# Reshaping a nanobody against a halobacterial UspA domain

The target was a UspA domain-containing protein from Halobacteria, possibly a single domain of it: MTRVLVPIDGSSQSTDALEEAFDLFPDAEIHVLHVIQVTRVPSDPEMTPYEYAKKKGQAFLEDAATTADTHDREIKTALIEGHSARTILRYIDEHDIDHVVMGSTGRSGMSRVLLGSVAEAVTRRSPVSVTIVR

The starting binder was a nanobody of 122 residues: QVQLQESGGGLVQAGGSLRLSCAASGNINIFNGMGWYRQAPGKERELVAGITSSGITNYADSVKGRFTISRDNAKNTVYLQMNSLKPEDTAVYYCAVRQVSLIPGSGPIYYWGQGTQVTVSS

Residues are numbered sequentially along each chain, not by an antibody scheme. The site comprised a target helix, running through K55, E62, D63, T66 and D69, and the neighbouring strand around T77. At the start, the nanobody's CDR1 lay against K55 and A59, and CDR2 met D63, T66 and T70. CDR3 spanned helix and strand, with its R98 forming salt bridges to E62 and D69.

All structures and binding outcomes here were computed, and none was measured. Each mutant was built on and compared with the working design, the best sequence up to that point.

## R98->T, G105->H and Y110->A

These CDR3 substitutions were predicted to impair binding severely, and the mutant could not be placed reliably on the target. Besides its salt bridges, R98 had packed against target A65 and hydrogen-bonded to T66 and the E62 backbone. Threonine lacks both the charge and the reach for this. G105 had paired with the backbone of target T77, while Y110 only grazed D69. Losing the arginine was a plausible cause, though the effects could not be separated.

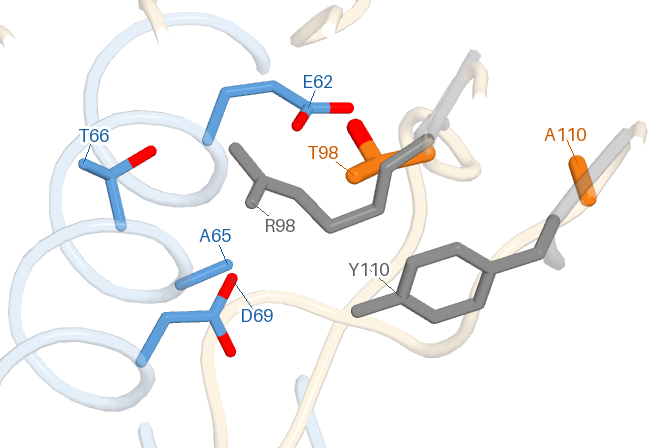
R98->T and Y110->A laid onto the earlier pose near target E62, T66 and D69, with old side chains gray, new ones orange and target residues blue. Only one of the repeated predictions is pictured each time, with dashes for its possible hydrogen bonds; a bond that most other predictions lack is treated as absent in the text.

## F31->R and L102->E

Predicted affinity fell sharply with F31->R in CDR1 and L102->E in CDR3, and no dependable complex emerged. F31 had rested on target K55 and A59, and L102 on K54 and Q58. Both substitutions put a charge in place of a hydrophobic contact, and the arginine may also have been repelled by K55.

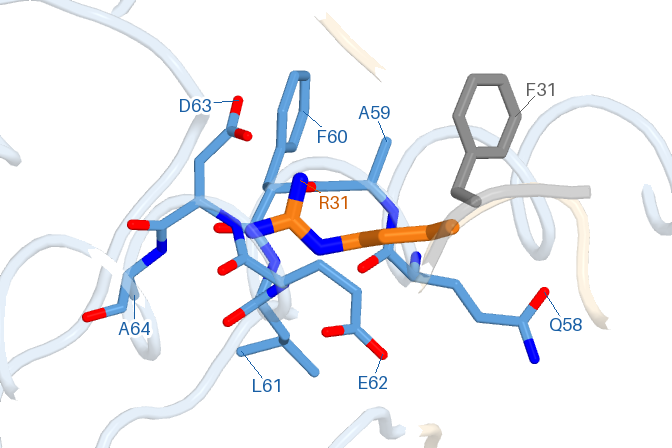
F31->R laid onto the earlier pose near target Q58, A59 and E62.

## R98->K and Y110->N

The modelled interaction got weaker with R98->K and Y110->N, and the binding orientation became uncertain. Lysine keeps the positive charge but lacks arginine's broad guanidinium group, which can donate hydrogen bonds in several directions. Charge alone therefore seemed insufficient among target E62, T66 and D69, although losing the peripheral Y110 may have contributed.

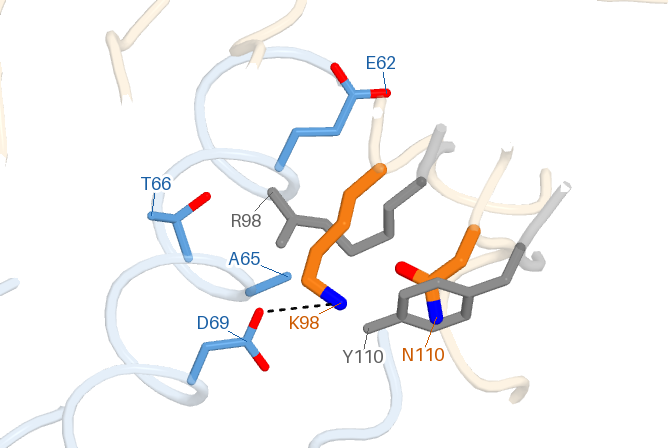
R98->K and Y110->N beside target E62, A65, T66 and D69.

## R98->Y and P104->S

Combining R98->Y with P104->S caused a large drop in predicted affinity and left the pose unresolved. Tyrosine is long, but it cannot form salt bridges with the helix's carboxylates. Further along CDR3, serine removed the proline ring that had lain against target I80 and probably stiffened the loop.

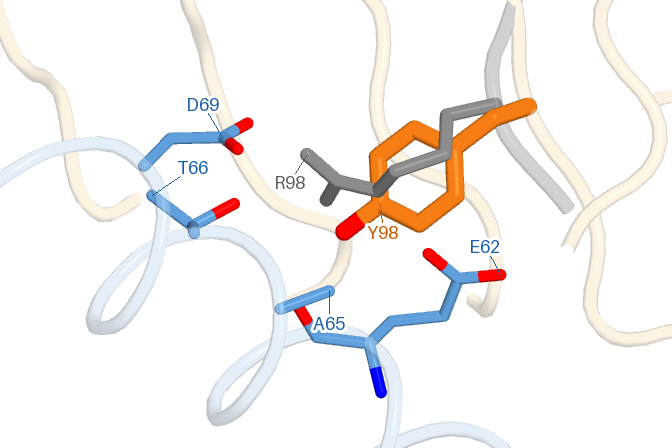
R98->Y laid onto the earlier pose near target E62, T66 and D69.

## I30->S, F31->Y and G107->F

With I30->S, F31->Y and G107->F, the modelled interaction got stronger. In CDR3, G107 had scarcely reached target I75 and K76, whereas phenylalanine packed against both and against E74. In CDR1, S30 gave up the isoleucine's contact with K55, and Y31 shifted from K55 and A59 to Q58. Elsewhere, binder P104 gained target A78, while V100 lost T77 and L102 lost Q58.

Covering the strand's edge with a ring was a likely source of the gain, though it was not tested alone. This mutant became the working design.

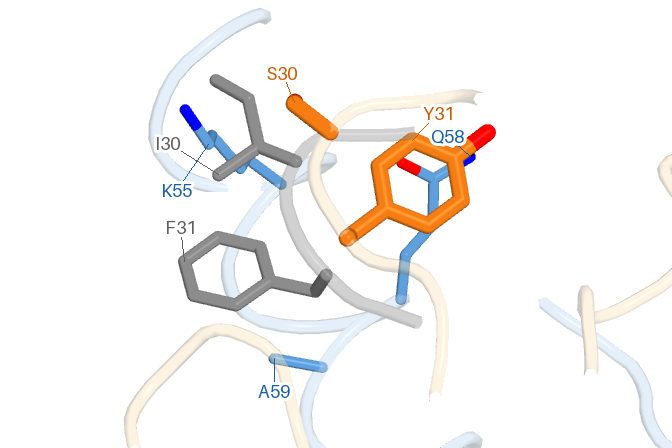
F31->Y and I30->S beside target K55, Q58 and A59.

## Y31->N and S54->T

Predicted affinity rose with Y31->N and S54->T. The tyrosine had packed only against target Q58. The smaller asparagine kept that contact, reached A59 and hydrogen-bonded to the K55 backbone. In CDR2, S54 had by now lost its original hydrogen bond to target D63, and threonine restored it, perhaps because a branched side chain holds its hydroxyl more steadily. Both substitutions were carried forward.

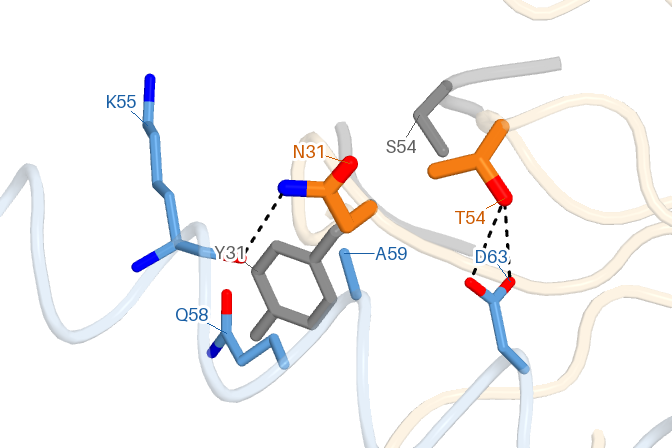
Y31->N and S54->T beside target K55, Q58, A59 and D63.

## T54->Y and P104->G

T54->Y with P104->G made the modelled interaction much weaker, with no trustworthy pose. Tyrosine carries its hydroxyl far from the backbone and probably could not reproduce threonine's bond to target D63. Glycine removed the proline's packing against target A78 and I80 and may have loosened CDR3.

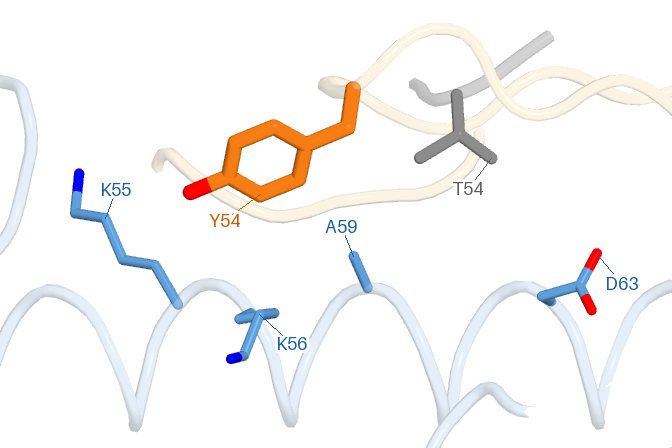
T54->Y beside target K55, K56, A59 and D63.

## I56->N, G105->L and P108->I

A steep fall in predicted affinity followed I56->N, G105->L and P108->I, and the model found no convincing placement. I56 in CDR2 had covered target D63 and T66, a packing role less suited to polar asparagine. Leucine at 105 may have crowded the backbone pairing with target T77. P108 had only brushed I75 and T77, so any role it had was probably in shaping the loop.

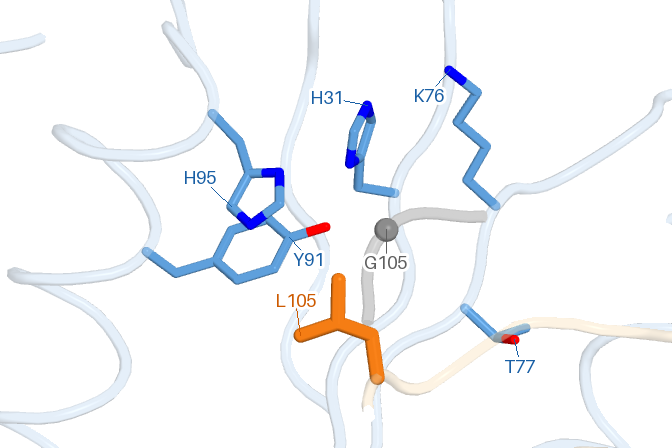
G105->L laid onto the earlier pose near target H31, T77, Y91 and H95.

## F107->G and P108->S

F107->G and P108->S were predicted to impair binding greatly. Returning to glycine reduced the packing against target I75 and K76 to a glancing touch. S108 lay loosely near A65 and I75, as marginal as the proline had been. The result supported a role for the phenylalanine, although replacing the proline could also have made the loop too flexible.

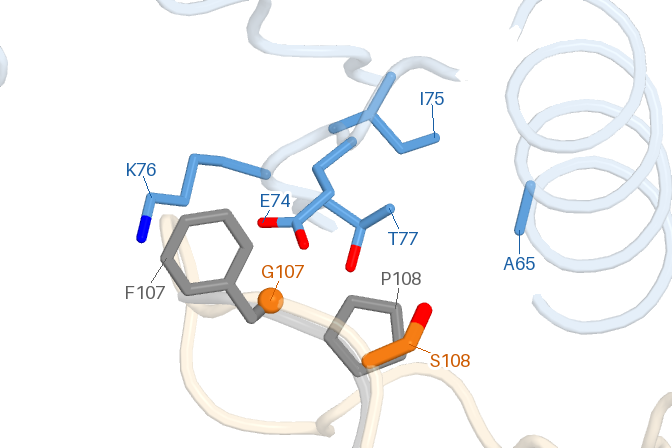
F107->G and P108->S beside target A65, I75, K76 and T77.

## S53->T and S101->Q

The modelled interaction strengthened with S53->T in CDR2 and S101->Q in CDR3. Position 53 had no persistent target contact before or after, and glutamine at 101 lost the serine's faint contact with target T77. The contacts did not explain the gain. Both substitutions joined the working design.

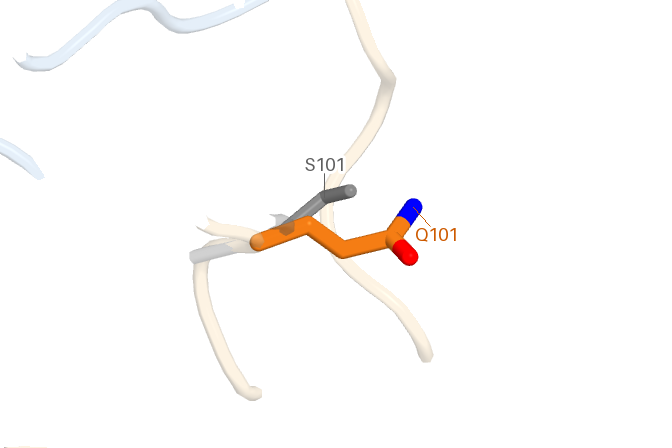
S101->Q, with no target residue close enough to be drawn.

## I103->M and P108->N

Predicted affinity dropped steeply with I103->M and P108->N, despite new contacts along the strand. Methionine, like isoleucine, only skimmed target T77, but N108 hydrogen-bonded to it. The backbones of binder Q101 and L102 bonded to target T77 and L79 respectively, and L102 regained Q58.

On the helix, however, binder N31 lost A59, T52 lost T66, and T54 lost its bond to D63. The nanobody appeared to have traded its hold on the helix for less valuable strand contacts.

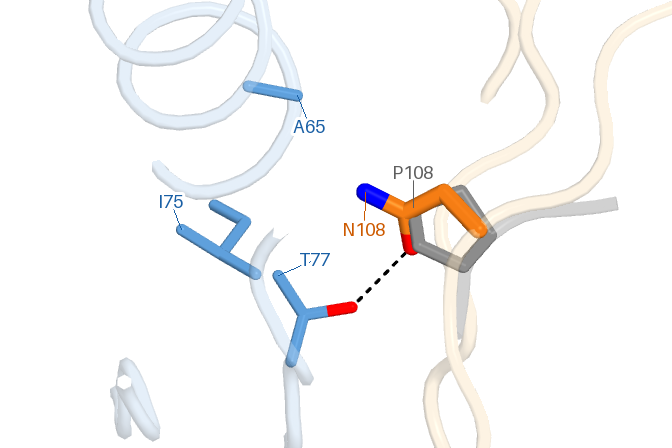
P108->N beside target A65, I75 and T77.

## N29->T, N32->V and F107->I

N29->T, N32->V and F107->I weakened the modelled interaction considerably. In CDR1, position 29 lost a slight contact with target Q58, and position 32 stayed marginal near E62. I107 packed against target E74 and K76 but missed I75, which the ring had covered.

Binder N31 gained packing on K55 and R98 on T66, and Y110 bonded to D69. Against this, N31 lost A59, and both T54 and I56 let go of D63. Once more, a poorer prediction coincided with a looser grip on A59 and D63.

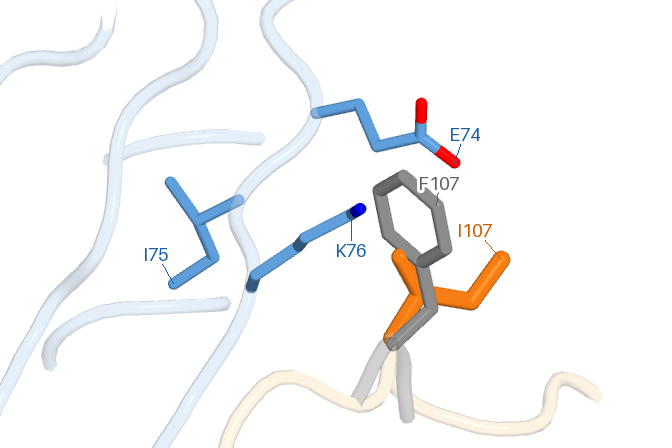
F107->I beside target E74, I75 and K76.

## N32->R, T52->F and G105->Y

Together, N32->R, T52->F and G105->Y were predicted to impair binding heavily, leaving no well-defined complex. Arginine at 32 might have paired with nearby target E62, but any benefit was hidden. Phenylalanine removed the T52 hydroxyl that bonded to target D63 and added bulk against the helix. Tyrosine at 105 may have obstructed the close approach to T77.

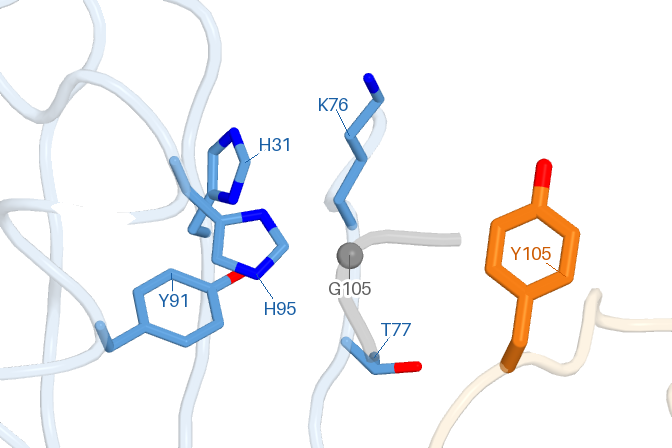
G105->Y laid onto the earlier pose near target H31, T77, Y91 and H95.

## T54->I, Q99->D and P108->D

Predicted affinity was far lower with T54->I, Q99->D and P108->D, and the pose was unreliable. Isoleucine is branched like threonine but has no hydroxyl for target D63. Q99 had sat at the fringe of target E62, where aspartate risked repulsion. D108 added further negative charge and removed the proline's constraint on CDR3.

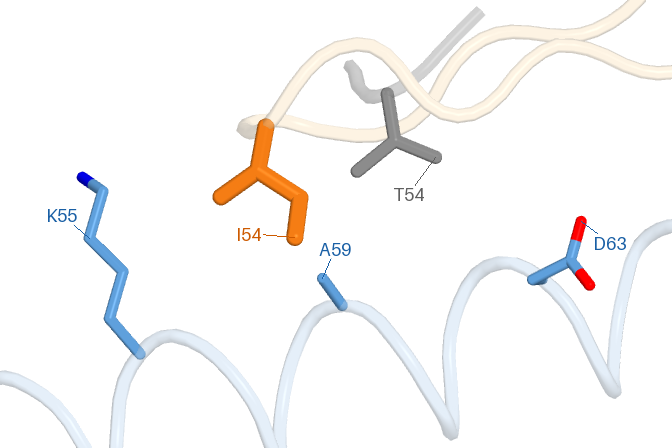
T54->I beside target K55, A59 and D63.

## N31->K and G105->S

With N31->K and G105->S, the modelled interaction became far weaker and its geometry uncertain. Lysine replaced the compact amide that had bonded to the target K55 backbone and, like arginine earlier, brought positive charge near that residue. Even serine may have been too much at 105, where the loop could depend on glycine's size or backbone freedom.

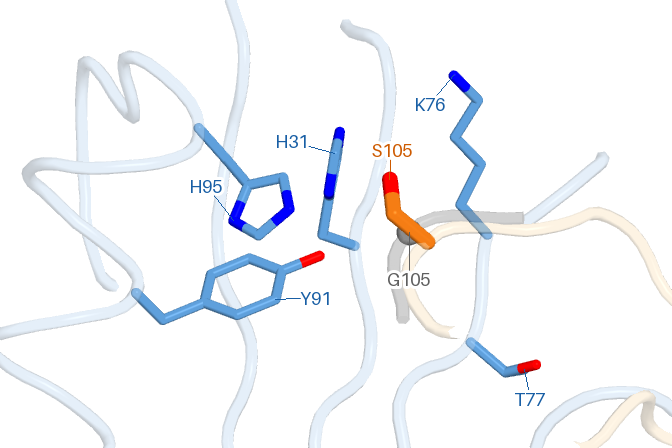
G105->S beside target H31, T77, Y91 and H95.

## P104->L and S106->G

P104->L and S106->G brought a large loss of predicted affinity. Although hydrophobic, leucine did not keep the proline's contacts with target A78 and I80. G106 retained the backbone bond to target T77, but G105 lost its own. The binder's Q101 backbone now bonded to T77, and L102 packed against Q58 and L79. This rearrangement suggested that the proline had helped to set the loop's shape.

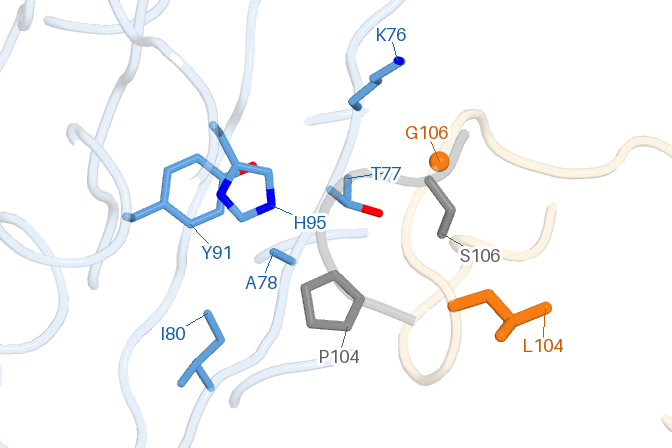
S106->G and P104->L beside target K76, T77, A78 and I80.

## The resulting design

The best design overall was the working design established by S53->T and S101->Q: QVQLQESGGGLVQAGGSLRLSCAASGNINSNNGMGWYRQAPGKERELVAGITTTGITNYADSVKGRFTISRDNAKNTVYLQMNSLKPEDTAVYYCAVRQVQLIPGSFPIYYWGQGTQVTVSS

It differed from the start by I30->S, F31->N, S53->T, S54->T, S101->Q and G107->F. Its predicted binding was far stronger, and its interface was modelled with confidence. In that model, binder S30 rested against target K55 and the G33 backbone bonded to E62.

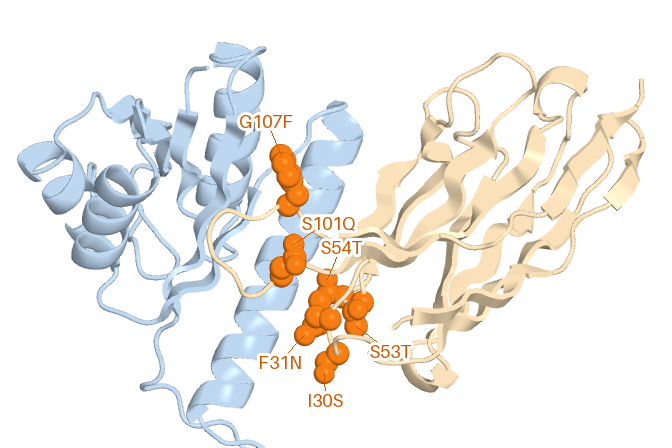
The whole final complex, with the target pale blue, the binder pale orange and side chains that differ from the start as orange spheres.

## What this target wants from a binder

The predictions favored holding helix and strand together, although substitutions always came in groups, so each preference remains an inference. On the helix, they favored arginine at binder position 98 to bridge target E62 and D69, with V100 packed against L61 and E62. Short hydroxyl side chains at 52 and 54 suited target D63, supported by hydrophobic I56, while N58 bonded to T66 and T70. A compact amide at 31 suited the helix surface around K55, Q58 and A59.

On the strand, the predictions favored proline at 104 against target A78 and I80, the backbones of G105 and S106 paired with T77, and phenylalanine at 107 over I75 and K76. They disfavored mutants that replaced R98, P104 or P108, put any tested side chain on 105, placed positive charge at 31, or added bulk at 52 or 54. New contacts elsewhere did not rescue predicted affinity when the hold on target A59 and D63 slipped.